A nanobody against a DUF1858 domain

The target is a bacterial DUF1858 domain-containing protein.

Target sequence: MQEPGETQPETSGTNKVNITKEMTTGEVTEKYPATREVFSKHFGKSCFDCPAFGTEDVNLACMMHNTDVEMFVSELIEAAQKELDSKAS

Starting nanobody, numbered sequentially along the chain: QVQLQESGGGLVQAGGSLRLSCAASGSTSNISAMGWYRQAPGKEREFVATILSRGNTDYADSVKGRFTISRDNAKNTVYLQMNSLKPEDTAVYYCAVYSRRYPGSTEYYQYWGQGTQVTVSS

In silico complex, binder last:
Amino acid sequence: MQEPGETQPETSGTNKVNITKEMTTGEVTEKYPATREVFSKHFGKSCFDCPAFGTEDVNLACMMHNTDVEMFVSELIEAAQKELDSKAS
Amino acid sequence: QVQLQESGGGLVQAGGSLRLSCAASGSTSNISAMGWYRQAPGKEREFVATILSRGNTDYADSVKGRFTISRDNAKNTVYLQMNSLKPEDTAVYYCAVYSRRYPGSTEYYQYWGQGTQVTVSS
């Protein structure tokens, strides 16, 4: 089954967010600074003051904070995408 | 499999201190983190503190500055030093352990202790 050729505007591939639960919390916040607000919302306002922050994968961090990882990654992607979209305008 | 044994709970006056211990035994070679959680009557269990196997710590906002988590890696034992206790700290405290499914995995097993009661009176 094949959909006939249609051309997407310049948006294809250039603003794609790549966040997975296997990335560390440090990698995510370094690549996508807007995700810090998602971490604060779910892990607490002072999470960045803790020595553990940045060193564990997102999956473990969510488990430790009683947070659903699929929902959390979704929110991370949304925040990162919003930031990238605002820079492209 | 990991077995957890908590100890150190009890009754204490407001402003006092307690030290909780949790010893892990069994298949402990892949433990990545250990932590403390608490559940007060009628409330959901909440995060208190965690410590990674490398020693990095994390605390809930409500206990930061009053509680200290520490660990003896040789004994696979985690401690929670609780100072300046308040009646609001009254809860059952649970130890948790996070073990990688295999070395290098980002998938984990979670194990829970039976809990130890902490009661802080005014």

All structures and binding changes here are computed predictions, not measurements.

The first mutant carries S32→L in CDR1, where serine makes no steady contact, and L52→M in CDR2, where leucine packs against target A52 and M64. It is predicted to bind less tightly than the starting design, which remains the running best. The new leucine only grazes target L60, while the methionine shifts to target E56 and L60. Leaving target M64, along with polar bonds lost elsewhere, may explain the decline.

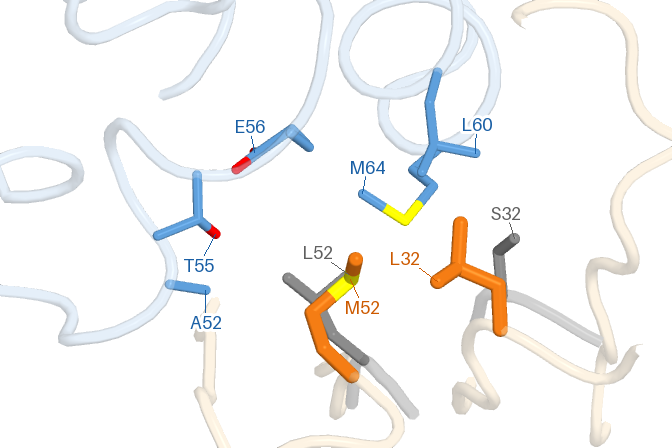
L52→M and S32→L near target A52, E56, L60 and M64, with old side chains gray, new ones orange and target residues blue. These views use one predicted model apiece and draw its polar contacts as dashes; some don't hold up in repeat predictions, and the text doesn't count them.

In CDR3, Y98→W replaces a ring lying on target L60, M63 and M64, and R100→L an arginine that brushes target D57. Estimated affinity is lower than that of the running best. Tryptophan keeps the same partners and leucine finds none, so the contacts do not explain the loss.

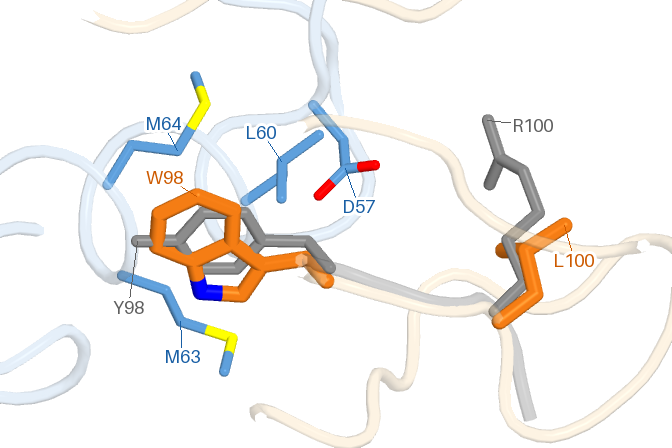
Y98→W and R100→L with target D57, L60, M63 and M64.

S32→V comes with Y108→V, at a CDR3 tyrosine that hydrogen-bonds to target D57 and packs on it, L60 and M63. Predicted affinity decreases. Both valines reach target L60, but binder position 108 loses target D57, a possible cost of removing the long ring and its hydroxyl.

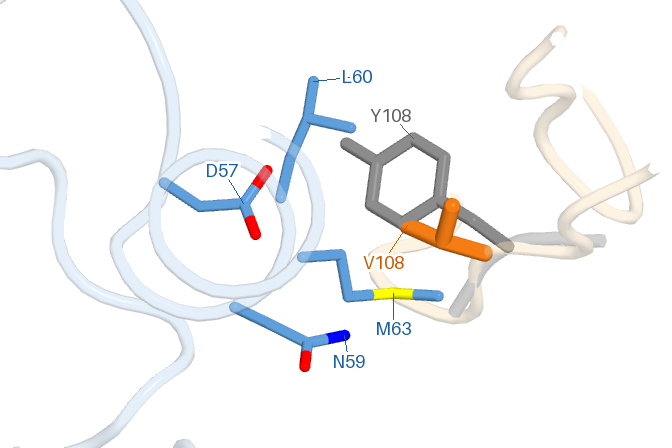
Y108→V with target D57, N59, L60 and M63.

A33→V enlarges a CDR1 residue that skims target L60 and M64. With it, T106→M replaces a CDR3 threonine that rests on target E22 and D57 and bonds through its backbone to target N59. The prediction points to a large loss of affinity. No reliable binding arrangement emerges, so neither replacement can be singled out.

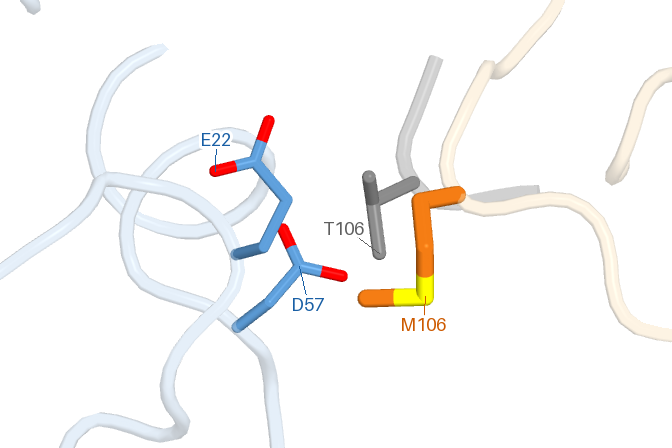
T106→M with target E22 and D57.

R100→E reverses the charge beside target D57, and T106→H changes the threonine on target E22 and D57. This mutant is predicted to bind about as tightly as the running best and is not kept. Glutamate makes no steady contact, while histidine preserves threonine's contacts and adds a hydrogen bond to target D57. Neither original side chain seems essential.

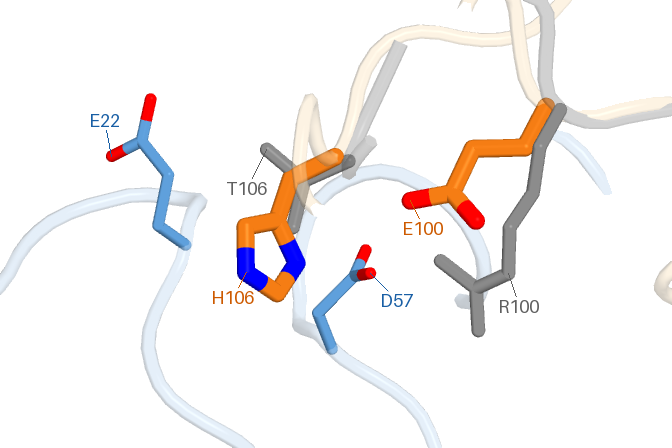
T106→H and R100→E with target E22 and D57.

T57→D alters a CDR2 residue bonded backbone to backbone with target A52, and Y98→S removes the ring from target L60, M63 and M64. Affinity is estimated to be far lower. The complex cannot be modelled with confidence; uncovering that hydrophobic patch is one plausible cause.

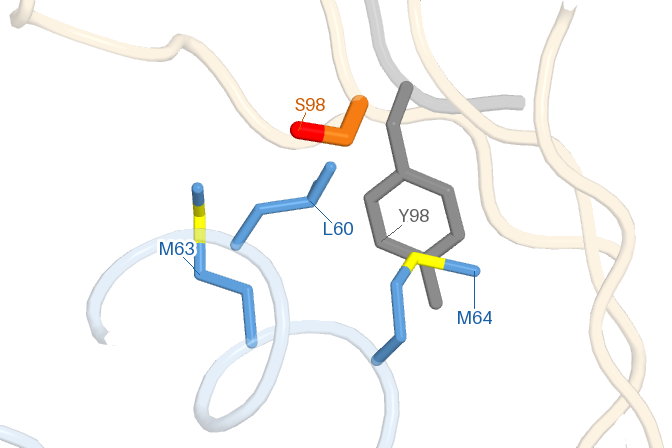
Y98→S with target L60, M63 and M64.

L52→R changes the leucine on target A52 and M64, while Y98→F takes the hydroxyl off the ring on target L60, M63 and M64. Predicted affinity increases, and this mutant becomes the running best. Arginine suits its surroundings, packing on target M64 while forming a salt bridge with target E56. Phenylalanine keeps both methionines. Binder K64 also pairs with target D49, although CDR2 loses its bonds to the backbone of target P51 and A52. The two replacements cannot be credited separately.

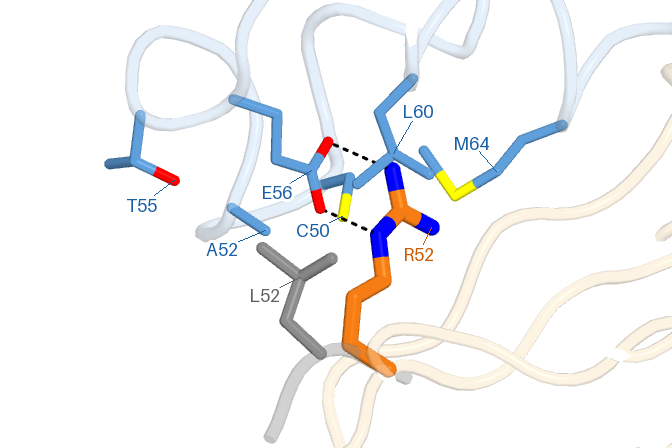
L52→R with target A52, E56, L60 and M64.

S53→I alters a CDR2 serine with no steady contact, and R100→A removes an arginine that now forms a salt bridge with target D57. The prediction indicates a gain in affinity, and both replacements join the running best. Neither new residue steadily touches the target, so the contacts leave the gain unexplained, but that salt bridge appears dispensable.

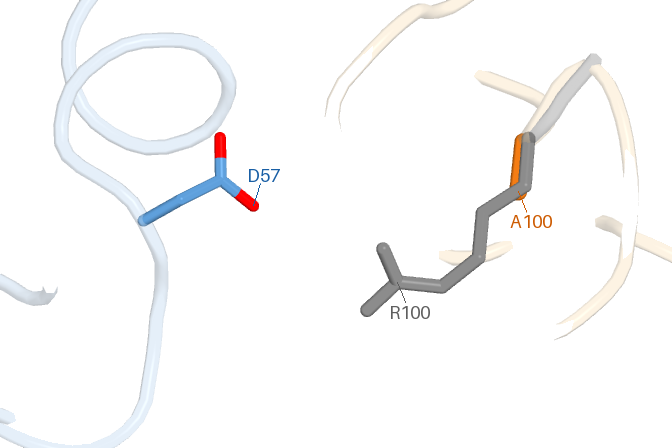
R100→A with target D57.

A33→W enlarges the alanine now packed on target M64, and R52→K replaces the arginine spanning target E56 and M64. The mutant is predicted to bind far less tightly. It has no dependable docking position. Since the valine mutant at binder position 33 fared similarly, crowding there is plausible, though lysine may also contribute.

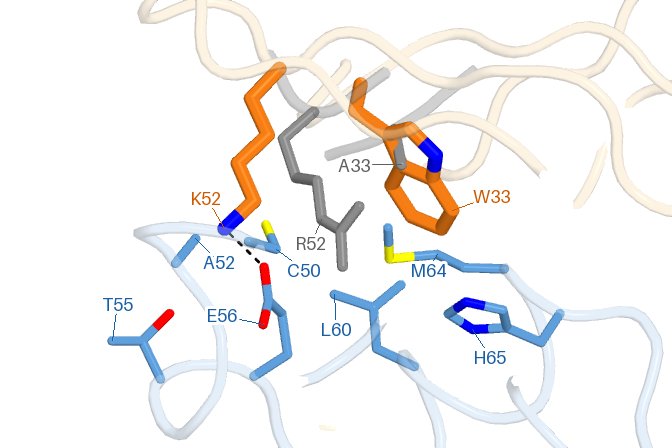
R52→K and A33→W with target E56, L60 and M64.

In CDR2, T50→L replaces a threonine on target M64, and Y59→L a tyrosine in faint contact with target S46. Estimated affinity falls below that of the running best. Binder L50 reaches target H65 as well as M64, but binder D58 stops packing on that histidine, suggesting that one contact displaces another.

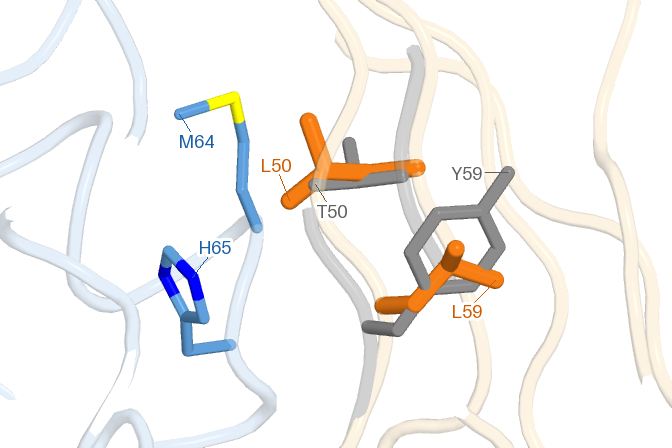
T50→L and Y59→L with target M64 and H65.

R52→I replaces the partner of target E56 and M64, and F98→M the ring on target M63 and M64. Predicted affinity drops. Methionine keeps both contacts and adds target L60, whereas isoleucine retains only M64. The missing salt bridge may outweigh the added packing.

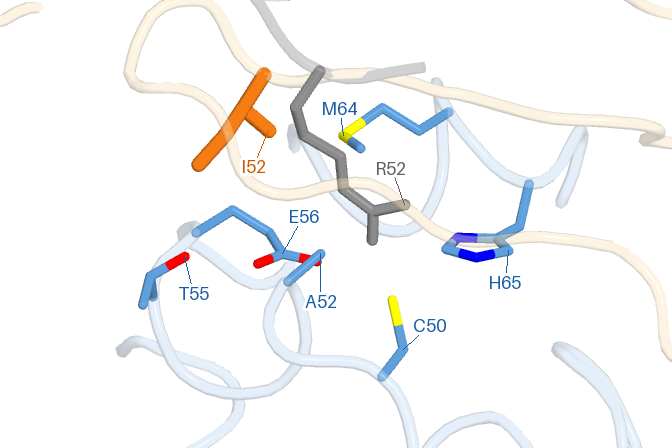
R52→I with target A52, E56 and M64.

Y59→R changes the tyrosine brushing target S46, and Y108→R the one on target D57, L60 and M63. The prediction suggests a loss of affinity. Binder R59 remains peripheral, while binder R108 forms a salt bridge with target D57 and keeps the hydrophobic partners. Charge pairing may be a poor substitute for a ring lying against that aspartate.

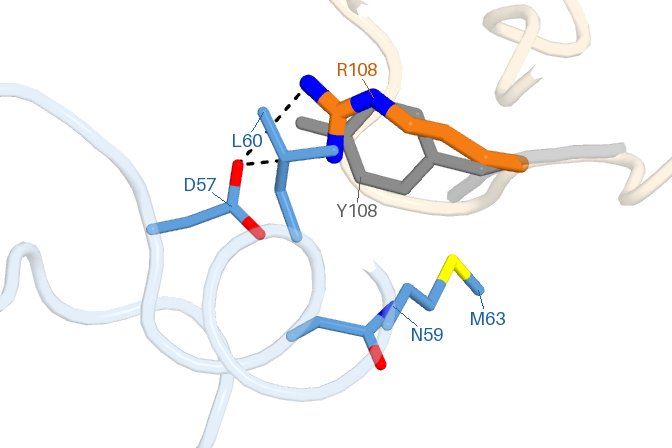
Y108→R with target D57, N59, L60 and M63.

D58→G removes a CDR2 aspartate that packs on and hydrogen-bonds to target H65, while Y108→K replaces the tyrosine on target D57, L60 and M63. Predicted binding is far weaker than for the running best. The binder has no convincing placement, perhaps because two separate anchors change together.

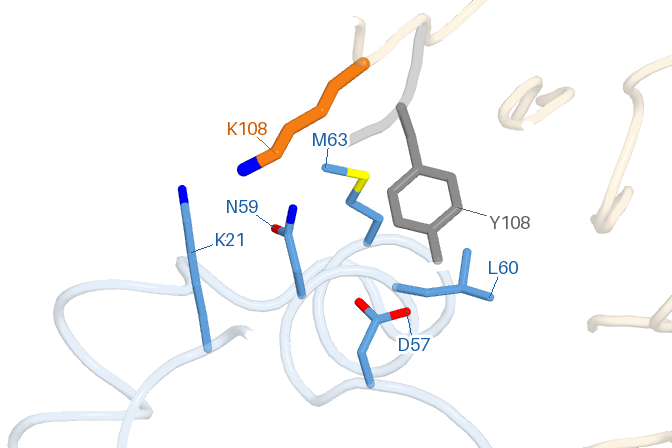
Y108→K laid onto the earlier design's pose, with target D57, N59, L60 and M63.

S32→L, at a serine now packed on target L60, is paired with Q110→R, at a CDR3 glutamine on target M63. Affinity is estimated to be higher, making this the running best. Arginine keeps the packing and hydrogen-bonds to the backbone of target M63 and to target N66. Leucine scarcely meets L60, so the long hydrogen-bond donor is the likelier contributor, though it is not tested alone.

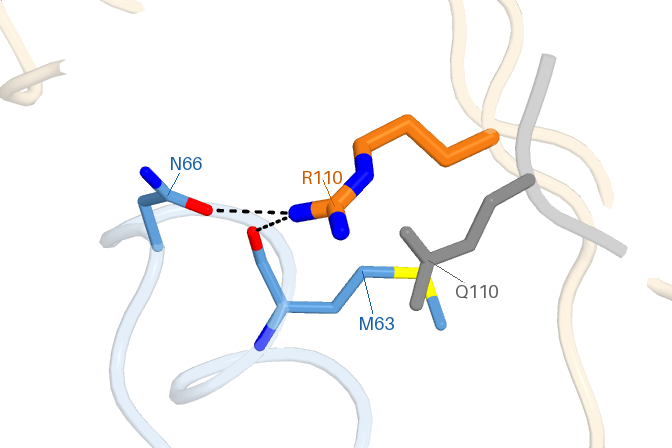
Q110→R with target M63 and N66.

R52→L replaces the arginine that pairs with target E56 and packs on target A52 and M64. T106→S trims the threonine on target D57. Predicted affinity decreases sharply. Leucine touches all three partners but cannot form a salt bridge, and serine keeps only the backbone bond to target N59. Binder K64 also loses target D49, so the lost charge pairs are a likely cause.

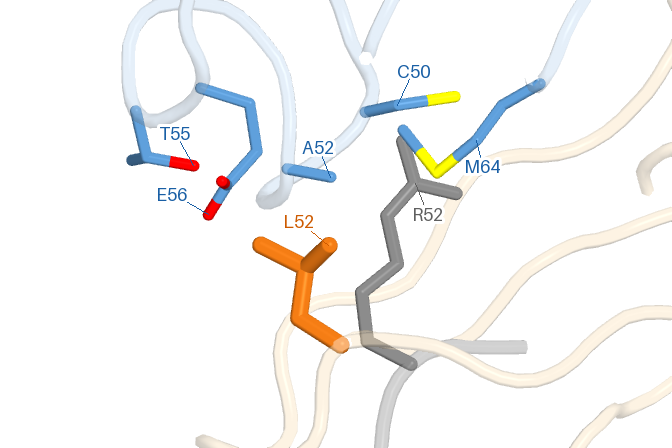
R52→L with target A52, E56 and M64.

R52→N shortens the partner of target E56, A52 and M64, and Y108→M replaces the ring on target D57, N59, L60 and M63. The prediction signals a large affinity loss. Asparagine makes only a hydrogen bond to E56, and methionine gives up D57. Each does just part of its predecessor's job, which probably accounts for the decline.

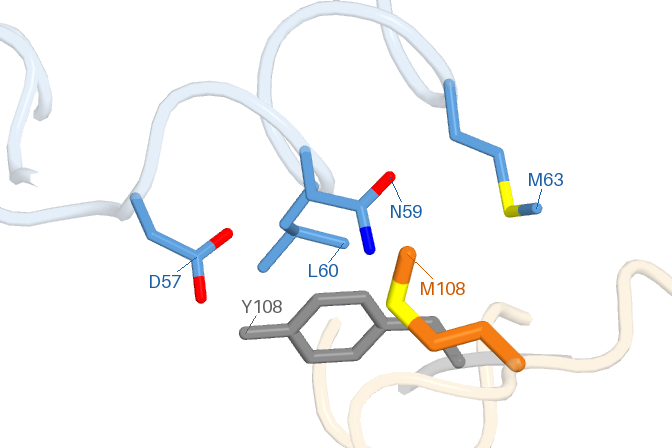
Y108→M with target D57, N59, L60 and M63.

D58→N neutralizes the aspartate that packs on target C50 and bonds to target H65, while F98→D replaces the ring on target M63 and M64. This mutant is expected to bind far less tightly. Its placement is too uncertain to show contacts. Burying a charge against methionines is generally costly, but the asparagine may matter too.

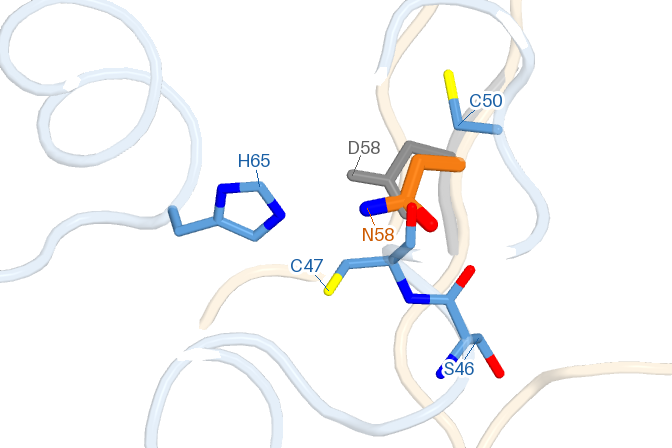
D58→N laid onto the earlier design's pose, with target S46, C50 and H65.

N56→T changes a CDR2 residue on target P51 and A52, and R110→T the arginine bonded to target M63 and N66. Estimated affinity is lower than that of the running best. Binder T56 keeps only P51, and binder T110 hardly reaches M63. The short side chain seems unable to stand in for arginine, even though binder R45 picks up a bond to N66.

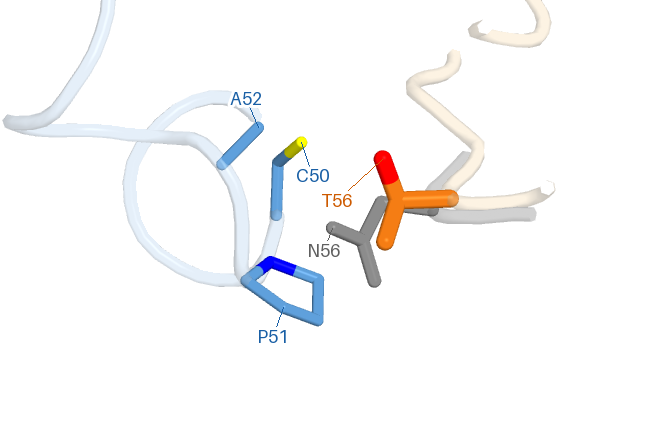
N56→T with target C50, P51 and A52.

R52→L, at the arginine on target A52, E56 and M64, is combined with Y109→F, at a CDR3 tyrosine that grazes target M63. Predicted affinity falls steeply. Phenylalanine stays equally peripheral, while the salt bridges to target E56 and, from binder K64, to target D49 disappear. With so little changed at binder position 109, losing the arginine is the probable cause.

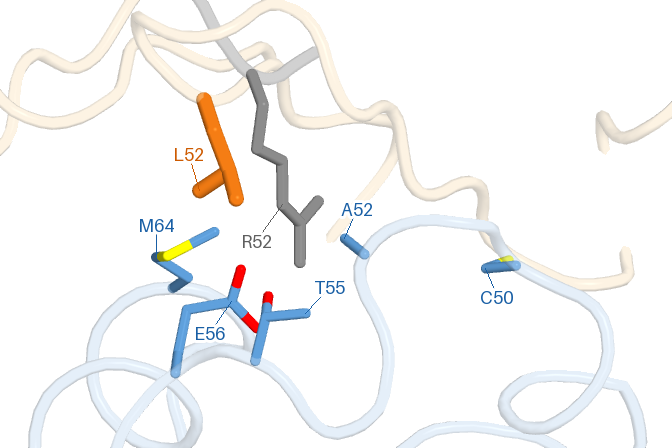
R52→L with target A52, E56 and M64.

The best design overall carries S32→L, L52→R, S53→I, Y98→F, R100→A and Q110→R. It is predicted to bind far more tightly than the starting nanobody, with a confidently modelled interface.

Final sequence: QVQLQESGGGLVQAGGSLRLSCAASGSTSNILAMGWYRQAPGKEREFVATIRIRGNTDYADSVKGRFTISRDNAKNTVYLQMNSLKPEDTAVYYCAVFSARYPGSTEYYRYWGQGTQVTVSS

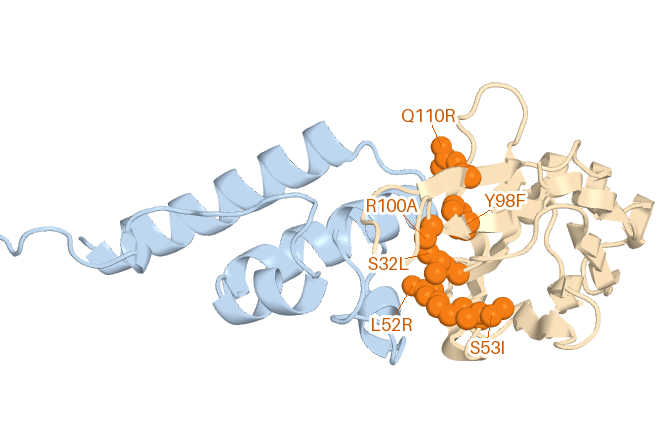
The final complex, with the target pale blue, the binder pale orange and side chains that differ from the start as orange spheres.

The predictions favor a binder that covers the hydrophobic patch of target L60, M63 and M64 while satisfying its polar rim. On the binder, that means phenylalanine at 98 against the methionines, and tyrosine at 108 to combine packing with a hydrogen bond to target D57. Arginine is favored at 52, to pair with target E56, and at 110, to reach the backbone of target M63 and target N66. Binder D58 holds target H65, supported by framework contacts that no mutant tests directly: binder Y37 on target M64, F47 on target H65, D61 on target S46 and K64 on target D49.

The predictions disfavor mutants with uncharged residues at binder position 52, small polar or acidic ones at 98, nonaromatic ones at 108, larger ones at 33, or loss of the aspartate at 58. Binder position 100 appears to need no charge. Because every mutant carries two replacements, these preferences remain inferences, firmest where several mutants agree.